# An antibody Fv against an alphaproteobacterial nitrate reductase

The binder covered a largely helical surface on a nitrate reductase from Alphaproteobacteria, whose sequence here may represent a single domain. The surface had two parts: an N-terminal helix with the loop after it, and an acidic stretch leading into the C-terminal helix.

Target sequence: MKNLFARRAAPGRAAEVKAWVIQHLALTDDDLVTVAELACHEPGCPPVETVVTVHGSDGSRRTWCVHRALADIDEGDVTTALSGD

Starting Fv: VH: DVQLQESGPSLVKPSQTLSLTCSVTGDSVKLGIWSWIRKFPGNRLEYMGYVLSDGSTFYNPSLKSRISITRDTSKNQYYLDLNSVTTEDTATYYCANLMLGYWGQGTLVTVSA VL: DIVLTQSPATLSVTPGNSVSLSCRASQSIRNNLHWYQQKSHESPRLLIKFATTRESGIPSRFSGSGSGTDFTLSINSVETEDFGMYFCQQSSSSPRTFGGGTKLEIK

Computed backbone of the complex, before any changes:
Amino acid sequence: MKNLFARRAAPGRAAEVKAWVIQHLALTDDDLVTVAELACHEPGCPPVETVVTVHGSDGSRRTWCVHRALADIDEGDVTTALSGD
Amino acid sequence: DVQLQESGPSLVKPSQTLSLTCSVTGDSVKLGIWSWIRKFPGNRLEYMGYVLSDGSTFYNPSLKSRISITRDTSKNQYYLDLNSVTTEDTATYYCANLMLGYWGQGTLVTVSA
Amino acid sequence: DIVLTQSPATLSVTPGNSVSLSCRASQSIRNNLHWYQQKSHESPRLLIKFATTRESGIPSRFSGSGSGTDFTLSINSVETEDFGMYFCQQSSSSPRTFGGGTKLEIK
């Protein structure tokens, strides 16, 4: 279990995910994006998943769960989740 | 709406630093991912690096310590510095936001004695 | 680095016919592949993002397919304005890389 506790996403990975979200959703300075890694207990999900929340300047809040650890997430994972088909 | 424009010298001597500016209108360099790409003679494209919303950067390892990408959010510009150039750095240089599909027009930089 | 191999290097086609351009990745990039067109003296133009999603303003005759390592850009009923260079680009791994390109030319 060393990998779960001894390994965490590089500091810049969360910044990349935020940047991908901002560009995909055409957000502005007035919007807040948070990126968190939470335990996932769903079938087929890794032990942790990435959760993205956008707090819009209009008071809206939208949340997406990506079944990928933050260290492993890529741009395609994020854009697929945000497109929500 | 969004326009990117490269500016800088068209001729640089070997061992000097190549410095280019990307001026952005219609969007803010404070947000998103802003890249530099170059196209060599013979149509080979190389992704050089980018700067993120928090000012952090990624650089292609092939360019190692020679490259620096910075930005000035008050001018809505970002910059490329490439140190110690050789004739092999002769290329057309583009600034770009690849996720949004925006590219500058490109600027040819020739490295020649 | 992930190598993207585009084939053929040159593709000659009569306007009105359909073509397929290939891009193969040296390892799985899932759907992190993008297609660009570059005409002479112009900047690259994004056609398809994430293997299959056509960019806004791109004609419906352009389509993308594939995932993993094998990707295809299809052009249905090629028009004279379509001639030029086509590049694939991956964003799965650092550094991001481009394919060597396919030149689409009039037959």

All structures and binding effects were computational predictions, with no experimental measurements behind them. Residues are numbered sequentially along each chain, without an antibody numbering scheme.

At the start, the heavy chain lay along the target from A15 to D29, while the light chain faced target R68 through T79. Each round was built on, and compared with, the parent sequence, meaning the best design up to that point.

## CDR-H2 and CDR-L2 on the helices

Round 1 tested heavy-chain L52->Y in CDR-H2, where the leucine packed against target A15 and E16. The predicted outcome was a loss of binding, and the parent sequence stayed. The variant could not be placed reliably on the target. A tyrosine ring may have been too bulky for a spot so close to the helix.

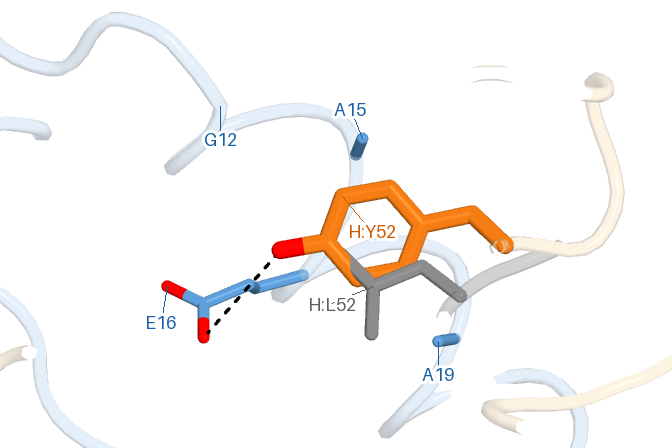
Heavy-chain L52->Y near target G12, A15, E16 and A19, with the old side chain gray, the new one orange and target residues blue, as in all close-ups. Dashes in these pictures mark polar contacts in a single prediction; the text follows the consensus of the predictions, so the two can differ.

Round 2 made light-chain F50->R in CDR-L2. The phenylalanine rested on target E75, G76 and T79. The computed effect on binding was detrimental, and F50 was retained. No dependable pose emerged. Glycine leaves a helix backbone exposed for a flat ring to cover, and a flexible arginine probably could not do that job, despite the acid nearby.

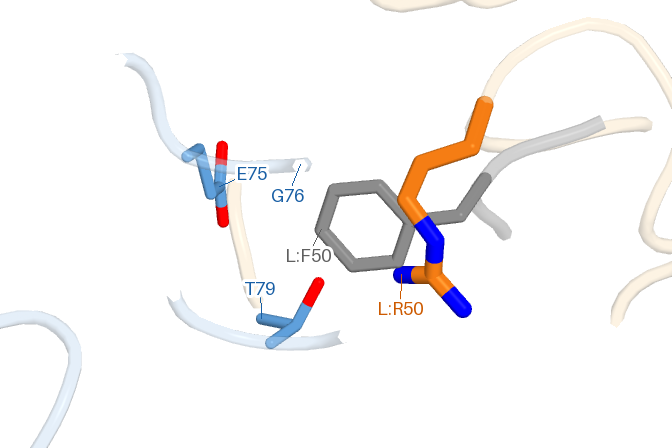
Light-chain F50->R beside target E75, G76 and T79.

## CDR-L3 and CDR-H3 around the acidic stretch

Round 3 introduced light-chain S92->H, replacing a CDR-L3 serine that only grazed target D74. The mutant was classified as affinity-enhancing in the prediction and became the parent sequence. The histidine formed a hydrogen bond to target D74. Its longer side chain likely brought a donor within reach of the carboxylate.

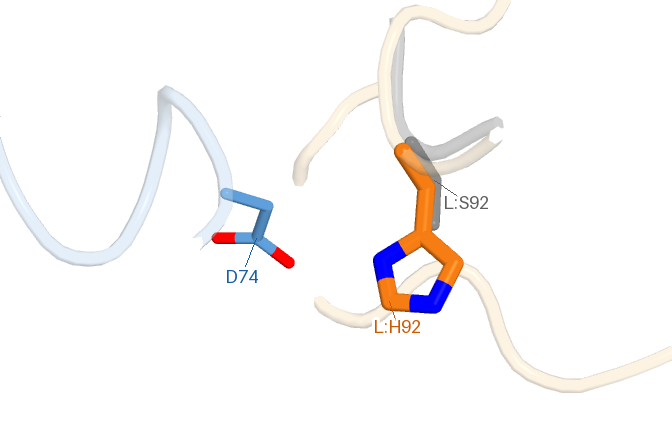
Light-chain S92->H with target D74.

Round 4 changed the neighbor, light-chain S91->R. This serine had initially hydrogen-bonded to target E75 but by now made only slight contact with it. The variant was predicted to bind the target better, and the mutation was carried forward. Arginine formed a salt bridge with target E75, and light-chain H92 gained packing against target D74. A long, positive side chain probably suited the glutamate in both reach and charge.

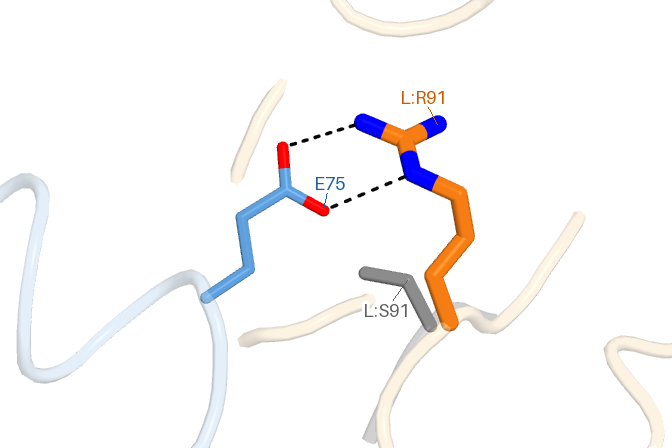
Light-chain S91->R with target E75.

Round 5 combined heavy-chain M99->H/L100->H in CDR-H3 with light-chain R91->M. Heavy-chain M99 packed on target W20, Q23 and H24, heavy-chain L100 brushed target Q23, and light-chain R91 paired with target E75. Following these mutations, the target was expected to be bound worse than by the parent sequence, so none was kept.

Both histidines packed on target Q23, and heavy-chain H99 hydrogen-bonded to target E75, but the packing on target W20 and H24 disappeared. Light-chain M91 hardly reached target E75, and light-chain R30 and H92 stopped packing on target D74. Losing the salt bridge was a plausible cost, although the three mutations could not be separated.

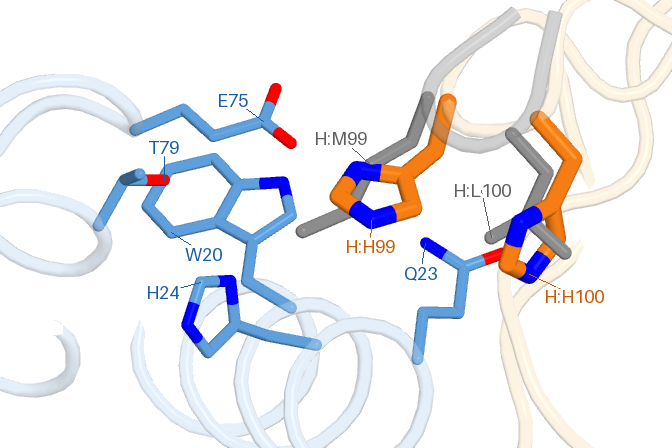
Heavy-chain M99->H/L100->H among target W20, Q23, H24, E75 and T79.

## CDR-L1 and CDR-H1 at the target's loops

Round 6 tested light-chain R30->I in CDR-L1. The arginine made salt bridges with target D74 and D77, hydrogen-bonded to the backbone of target D72, and packed on target D74 and R68, despite sharing the latter's charge. The predicted outcome was a large loss of binding, and R30 stayed. The model found no convincing placement for the variant. Isoleucine offers neither charge nor side-chain hydrogen bonds, and those interactions apparently outweighed any repulsion from target R68.

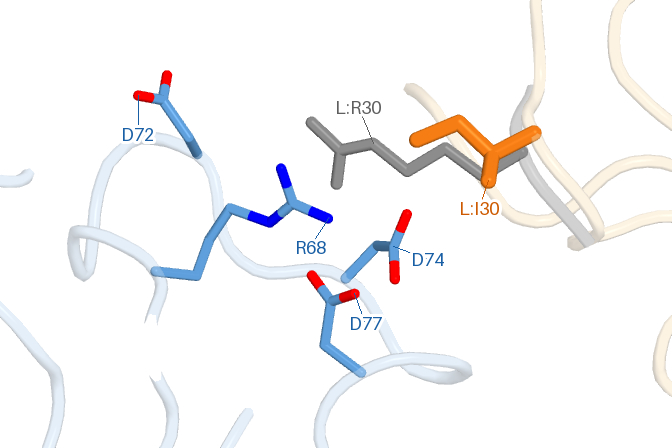
Light-chain R30->I, laid onto the earlier design's pose, with target R68, D72, D74 and D77.

Round 7 made heavy-chain K30->N in CDR-H1, where the lysine formed a salt bridge with target D29. The modelled effect on binding was strongly detrimental, and the mutation was dropped. The shorter, neutral asparagine scarcely met target D29. Hydrogen bonds also vanished between the heavy-chain I33 backbone and target Q23, and between light-chain N32 and the target G76 backbone. These distant losses suggested that the salt bridge helped position the whole Fv.

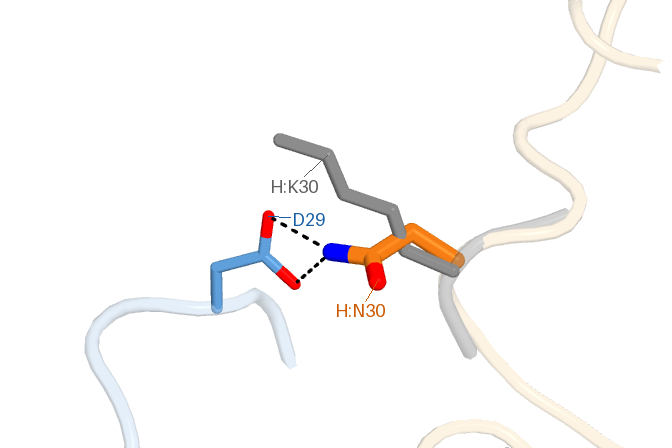
Heavy-chain K30->N with target D29.

Round 8 joined heavy-chain L31->R with light-chain N31->T/R91->Y. Heavy-chain L31 packed on target I22, T28 and D29. Light-chain N31 lightly touched target G76 and T80, and light-chain R91 held its salt bridge to target E75. The mutant was classified as strongly affinity-reducing in the prediction and was discarded. Its pose was too uncertain to interpret. Removing the salt bridge and putting a charge beside target I22 could both have hurt, but no single mutation could be blamed.

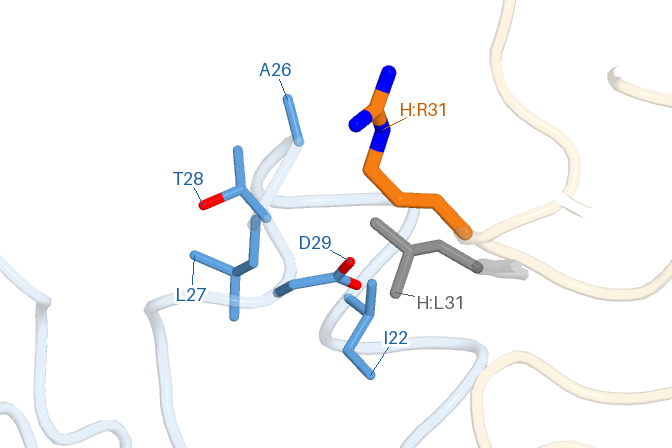
Heavy-chain L31->R near target I22, A26, L27, T28 and D29.

## Nonpolar side chains in CDR-L2, CDR-H1 and CDR-H3

Round 9 tried light-chain F50->T, again replacing the ring that lay over target E75, G76 and T79. This variant was predicted to bind much worse, leaving the parent sequence unchanged. It yielded no trustworthy pose. Since both a long, charged residue and a small, polar one had fallen short, the position seemed to need a broad hydrophobic face.

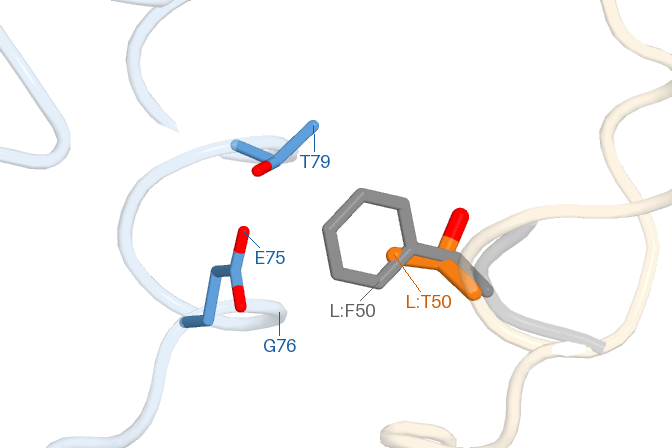
Light-chain F50->T beside target E75, G76 and T79.

Round 10 made heavy-chain L31->I, altering the side chain that packed on target I22, T28 and D29. Following this mutation, the target was expected to be bound far more weakly, and leucine was retained. No reliable complex was obtained, so contacts could not explain the size of the drop. Isoleucine is just as large but branches nearer the backbone, which may have disturbed the local fit or the loop's shape.

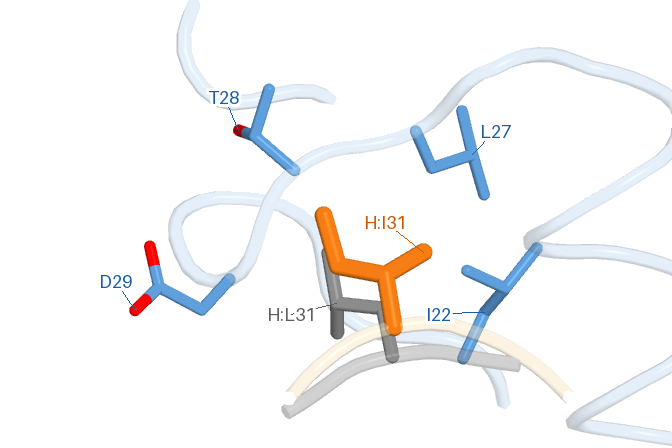
Heavy-chain L31->I, laid onto the earlier design's pose, with target I22, L27, T28 and D29.

Round 11 tested heavy-chain L100->S, at a CDR-H3 leucine in marginal contact with target Q23. The computed outcome was a large loss of binding, and the mutation was set aside. The variant's placement was uncertain, and so slight a contact did not account for the result. The leucine may have supported CDR-H3 or the pairing of the two chains.

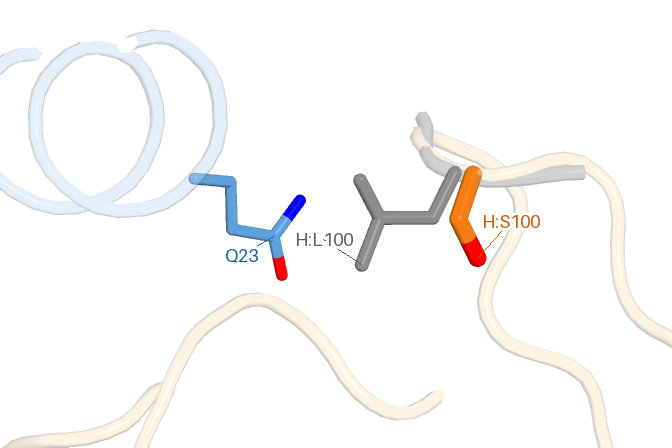
Heavy-chain L100->S, laid onto the earlier design's pose, with target Q23.

## Along the N-terminal helix and the target's loops

Round 12 introduced light-chain R96->Y in CDR-L3. The arginine, originally paired with target E75, now formed a salt bridge with target E16. The predicted effect on binding was favorable, and the variant became the parent sequence. Tyrosine made only faint contact with target E16 and W20, which did not explain the gain. Possibly a neutral ring sat more comfortably than a second positive charge in the loop that carried light-chain R91.

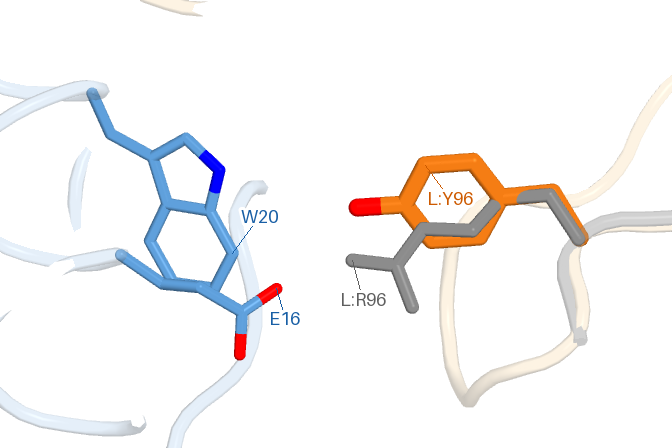
Light-chain R96->Y with target E16 and W20.

Round 13 combined heavy-chain L31->F/I33->M with light-chain R30->Y. Heavy-chain L31 packed on target I22, T28 and D29, while heavy-chain I33 packed on target A19 and made a backbone hydrogen bond to target Q23. Light-chain R30 engaged target R68, D72, D74 and D77. The mutant was classified as affinity-reducing by computation and was not kept.

Heavy-chain F31 preserved the leucine's contacts, and heavy-chain M33 kept the backbone bond while shifting its packing to target W20. Light-chain Y30 merely skimmed target R68 and D74. The missing salt bridges were a likely cause, consistent with round 6, though this round did not isolate them.

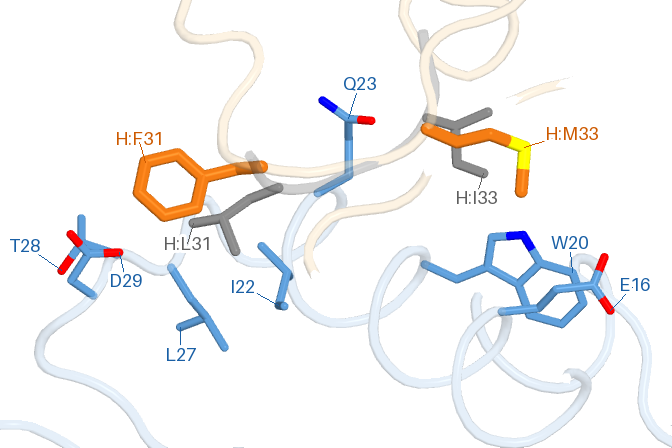
Heavy-chain L31->F/I33->M near target E16, W20, I22, Q23, L27, T28 and D29.

Round 14 made heavy-chain L31->E, at the leucine lying against target I22, T28 and D29. The variant was predicted to bind worse, so L31 remained. Glutamate still packed on target I22 but lost the other contacts, perhaps repelled by target D29. With nonpolar replacements also faring poorly, alone or in combination, leucine's shape probably mattered as well as its lack of charge.

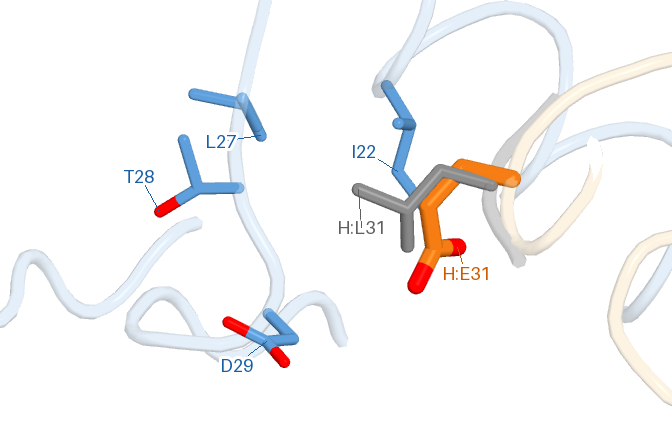
Heavy-chain L31->E near target I22, L27, T28 and D29.

Round 15 tested heavy-chain S53->K in CDR-H2, where the serine just reached target A19 and I22. Following this mutation, the target was expected to be bound less well, and serine stayed. The lysine formed a salt bridge with target D29, but heavy-chain L31 lost its packing on target T28 and D29. Heavy-chain K30 already paired with that aspartate, so another lysine may have added more crowding than attraction.

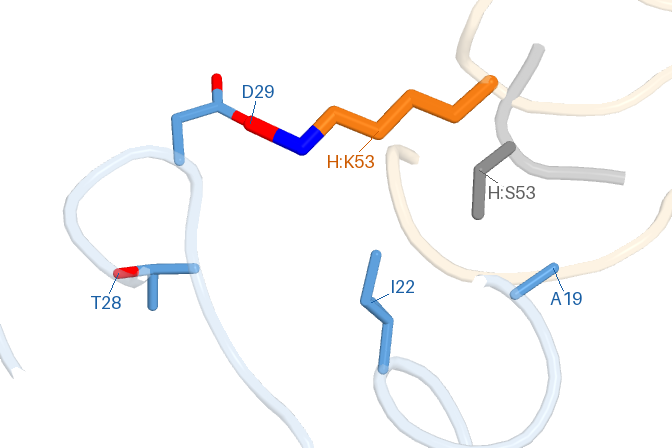
Heavy-chain S53->K near target A19, I22, T28 and D29.

Round 16 joined heavy-chain G32->V/M99->Q with light-chain S94->P. Heavy-chain G32 lay in loose contact with target A19, I22 and Q23, and heavy-chain M99 packed on target W20, Q23, H24 and E75. Light-chain S94 had no consistent target contact. The predicted outcome was a gain in binding, and all three mutations were carried forward.

Heavy-chain V32 packed on target A19, I22 and Q23, with a backbone hydrogen bond to Q23. Heavy-chain Q99 packed on target Q23 and E75 and hydrogen-bonded to the latter, while light-chain P94 grazed target R13. Heavy-chain K30 gained a backbone hydrogen bond to target Q23, heavy-chain L52 gained packing on target A19, and heavy-chain L31 lost its packing on the target. Valine may have filled a gap against the helix while glutamine supplied a donor for the acid, but the credit belonged to the set.

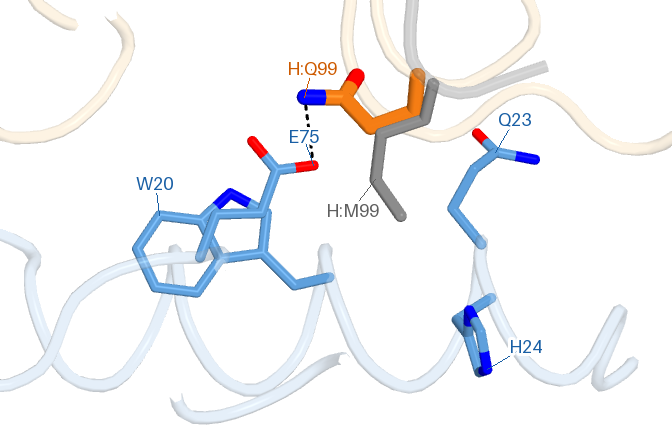
Heavy-chain M99->Q among target W20, Q23, H24 and E75.

Round 17 made heavy-chain S56->L, at a CDR-H2 serine that lightly touched target A15. The computed effect on binding was neutral, and the parent sequence stood. Leucine packed on target G12, while heavy-chain K30 added packing on target D29 and heavy-chain Q99 on target H24. The leucine's contact was perhaps too peripheral to matter.

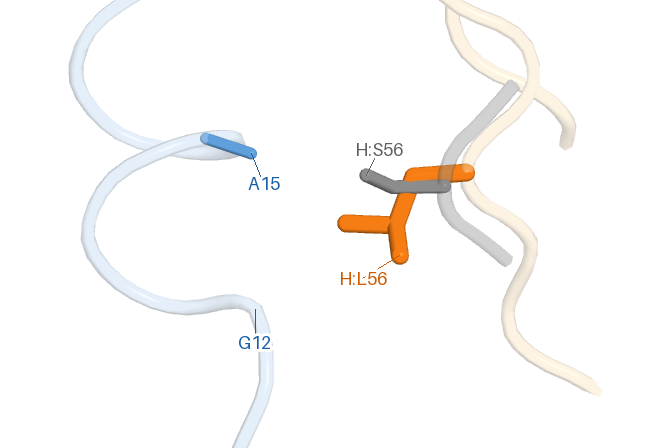
Heavy-chain S56->L near target G12 and A15.

## The whole interface

The best design came from round 16 and carried heavy-chain G32->V/M99->Q and light-chain S91->R/S92->H/S94->P/R96->Y. It was predicted to bind far better than the starting Fv, with a confidently modelled interface.

Final Fv: VH: DVQLQESGPSLVKPSQTLSLTCSVTGDSVKLVIWSWIRKFPGNRLEYMGYVLSDGSTFYNPSLKSRISITRDTSKNQYYLDLNSVTTEDTATYYCANLQLGYWGQGTLVTVSA VL: DIVLTQSPATLSVTPGNSVSLSCRASQSIRNNLHWYQQKSHESPRLLIKFATTRESGIPSRFSGSGSGTDFTLSINSVETEDFGMYFCQQRHSPPYTFGGGTKLEIK

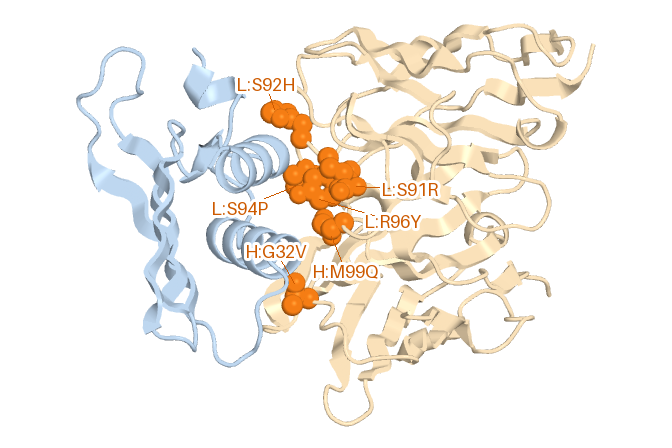
The final complex, with the target pale blue, the binder pale orange and side chains that differ from the start as orange spheres.

The predictions favored long, positive side chains opposite particular target acids: heavy-chain K30 at D29, light-chain R30 at D74 and D77, and light-chain R91 at E75. Hydrogen-bond donors completed the arrangement, with light-chain N32 and H92 at target D74, heavy-chain Q99 at target E75, and heavy-chain N97 at target Q23. Target E16 was served by heavy-chain Y50 and light-chain Y96, both hydrogen-bonded to it in the final model.

On the helices, the predictions favored well-fitted nonpolar residues: light-chain F50 over target G76, and heavy-chain V32, I33 and L52 around target A19, although valine was tested only in combination. They also favored keeping heavy-chain L31 and L100, for reasons the contacts did not fully reveal. They disfavored neutral replacements at position 30 of either chain, losing the ring at light-chain 50, tyrosine at heavy-chain 52, and an extra lysine or a glutamate beside target D29.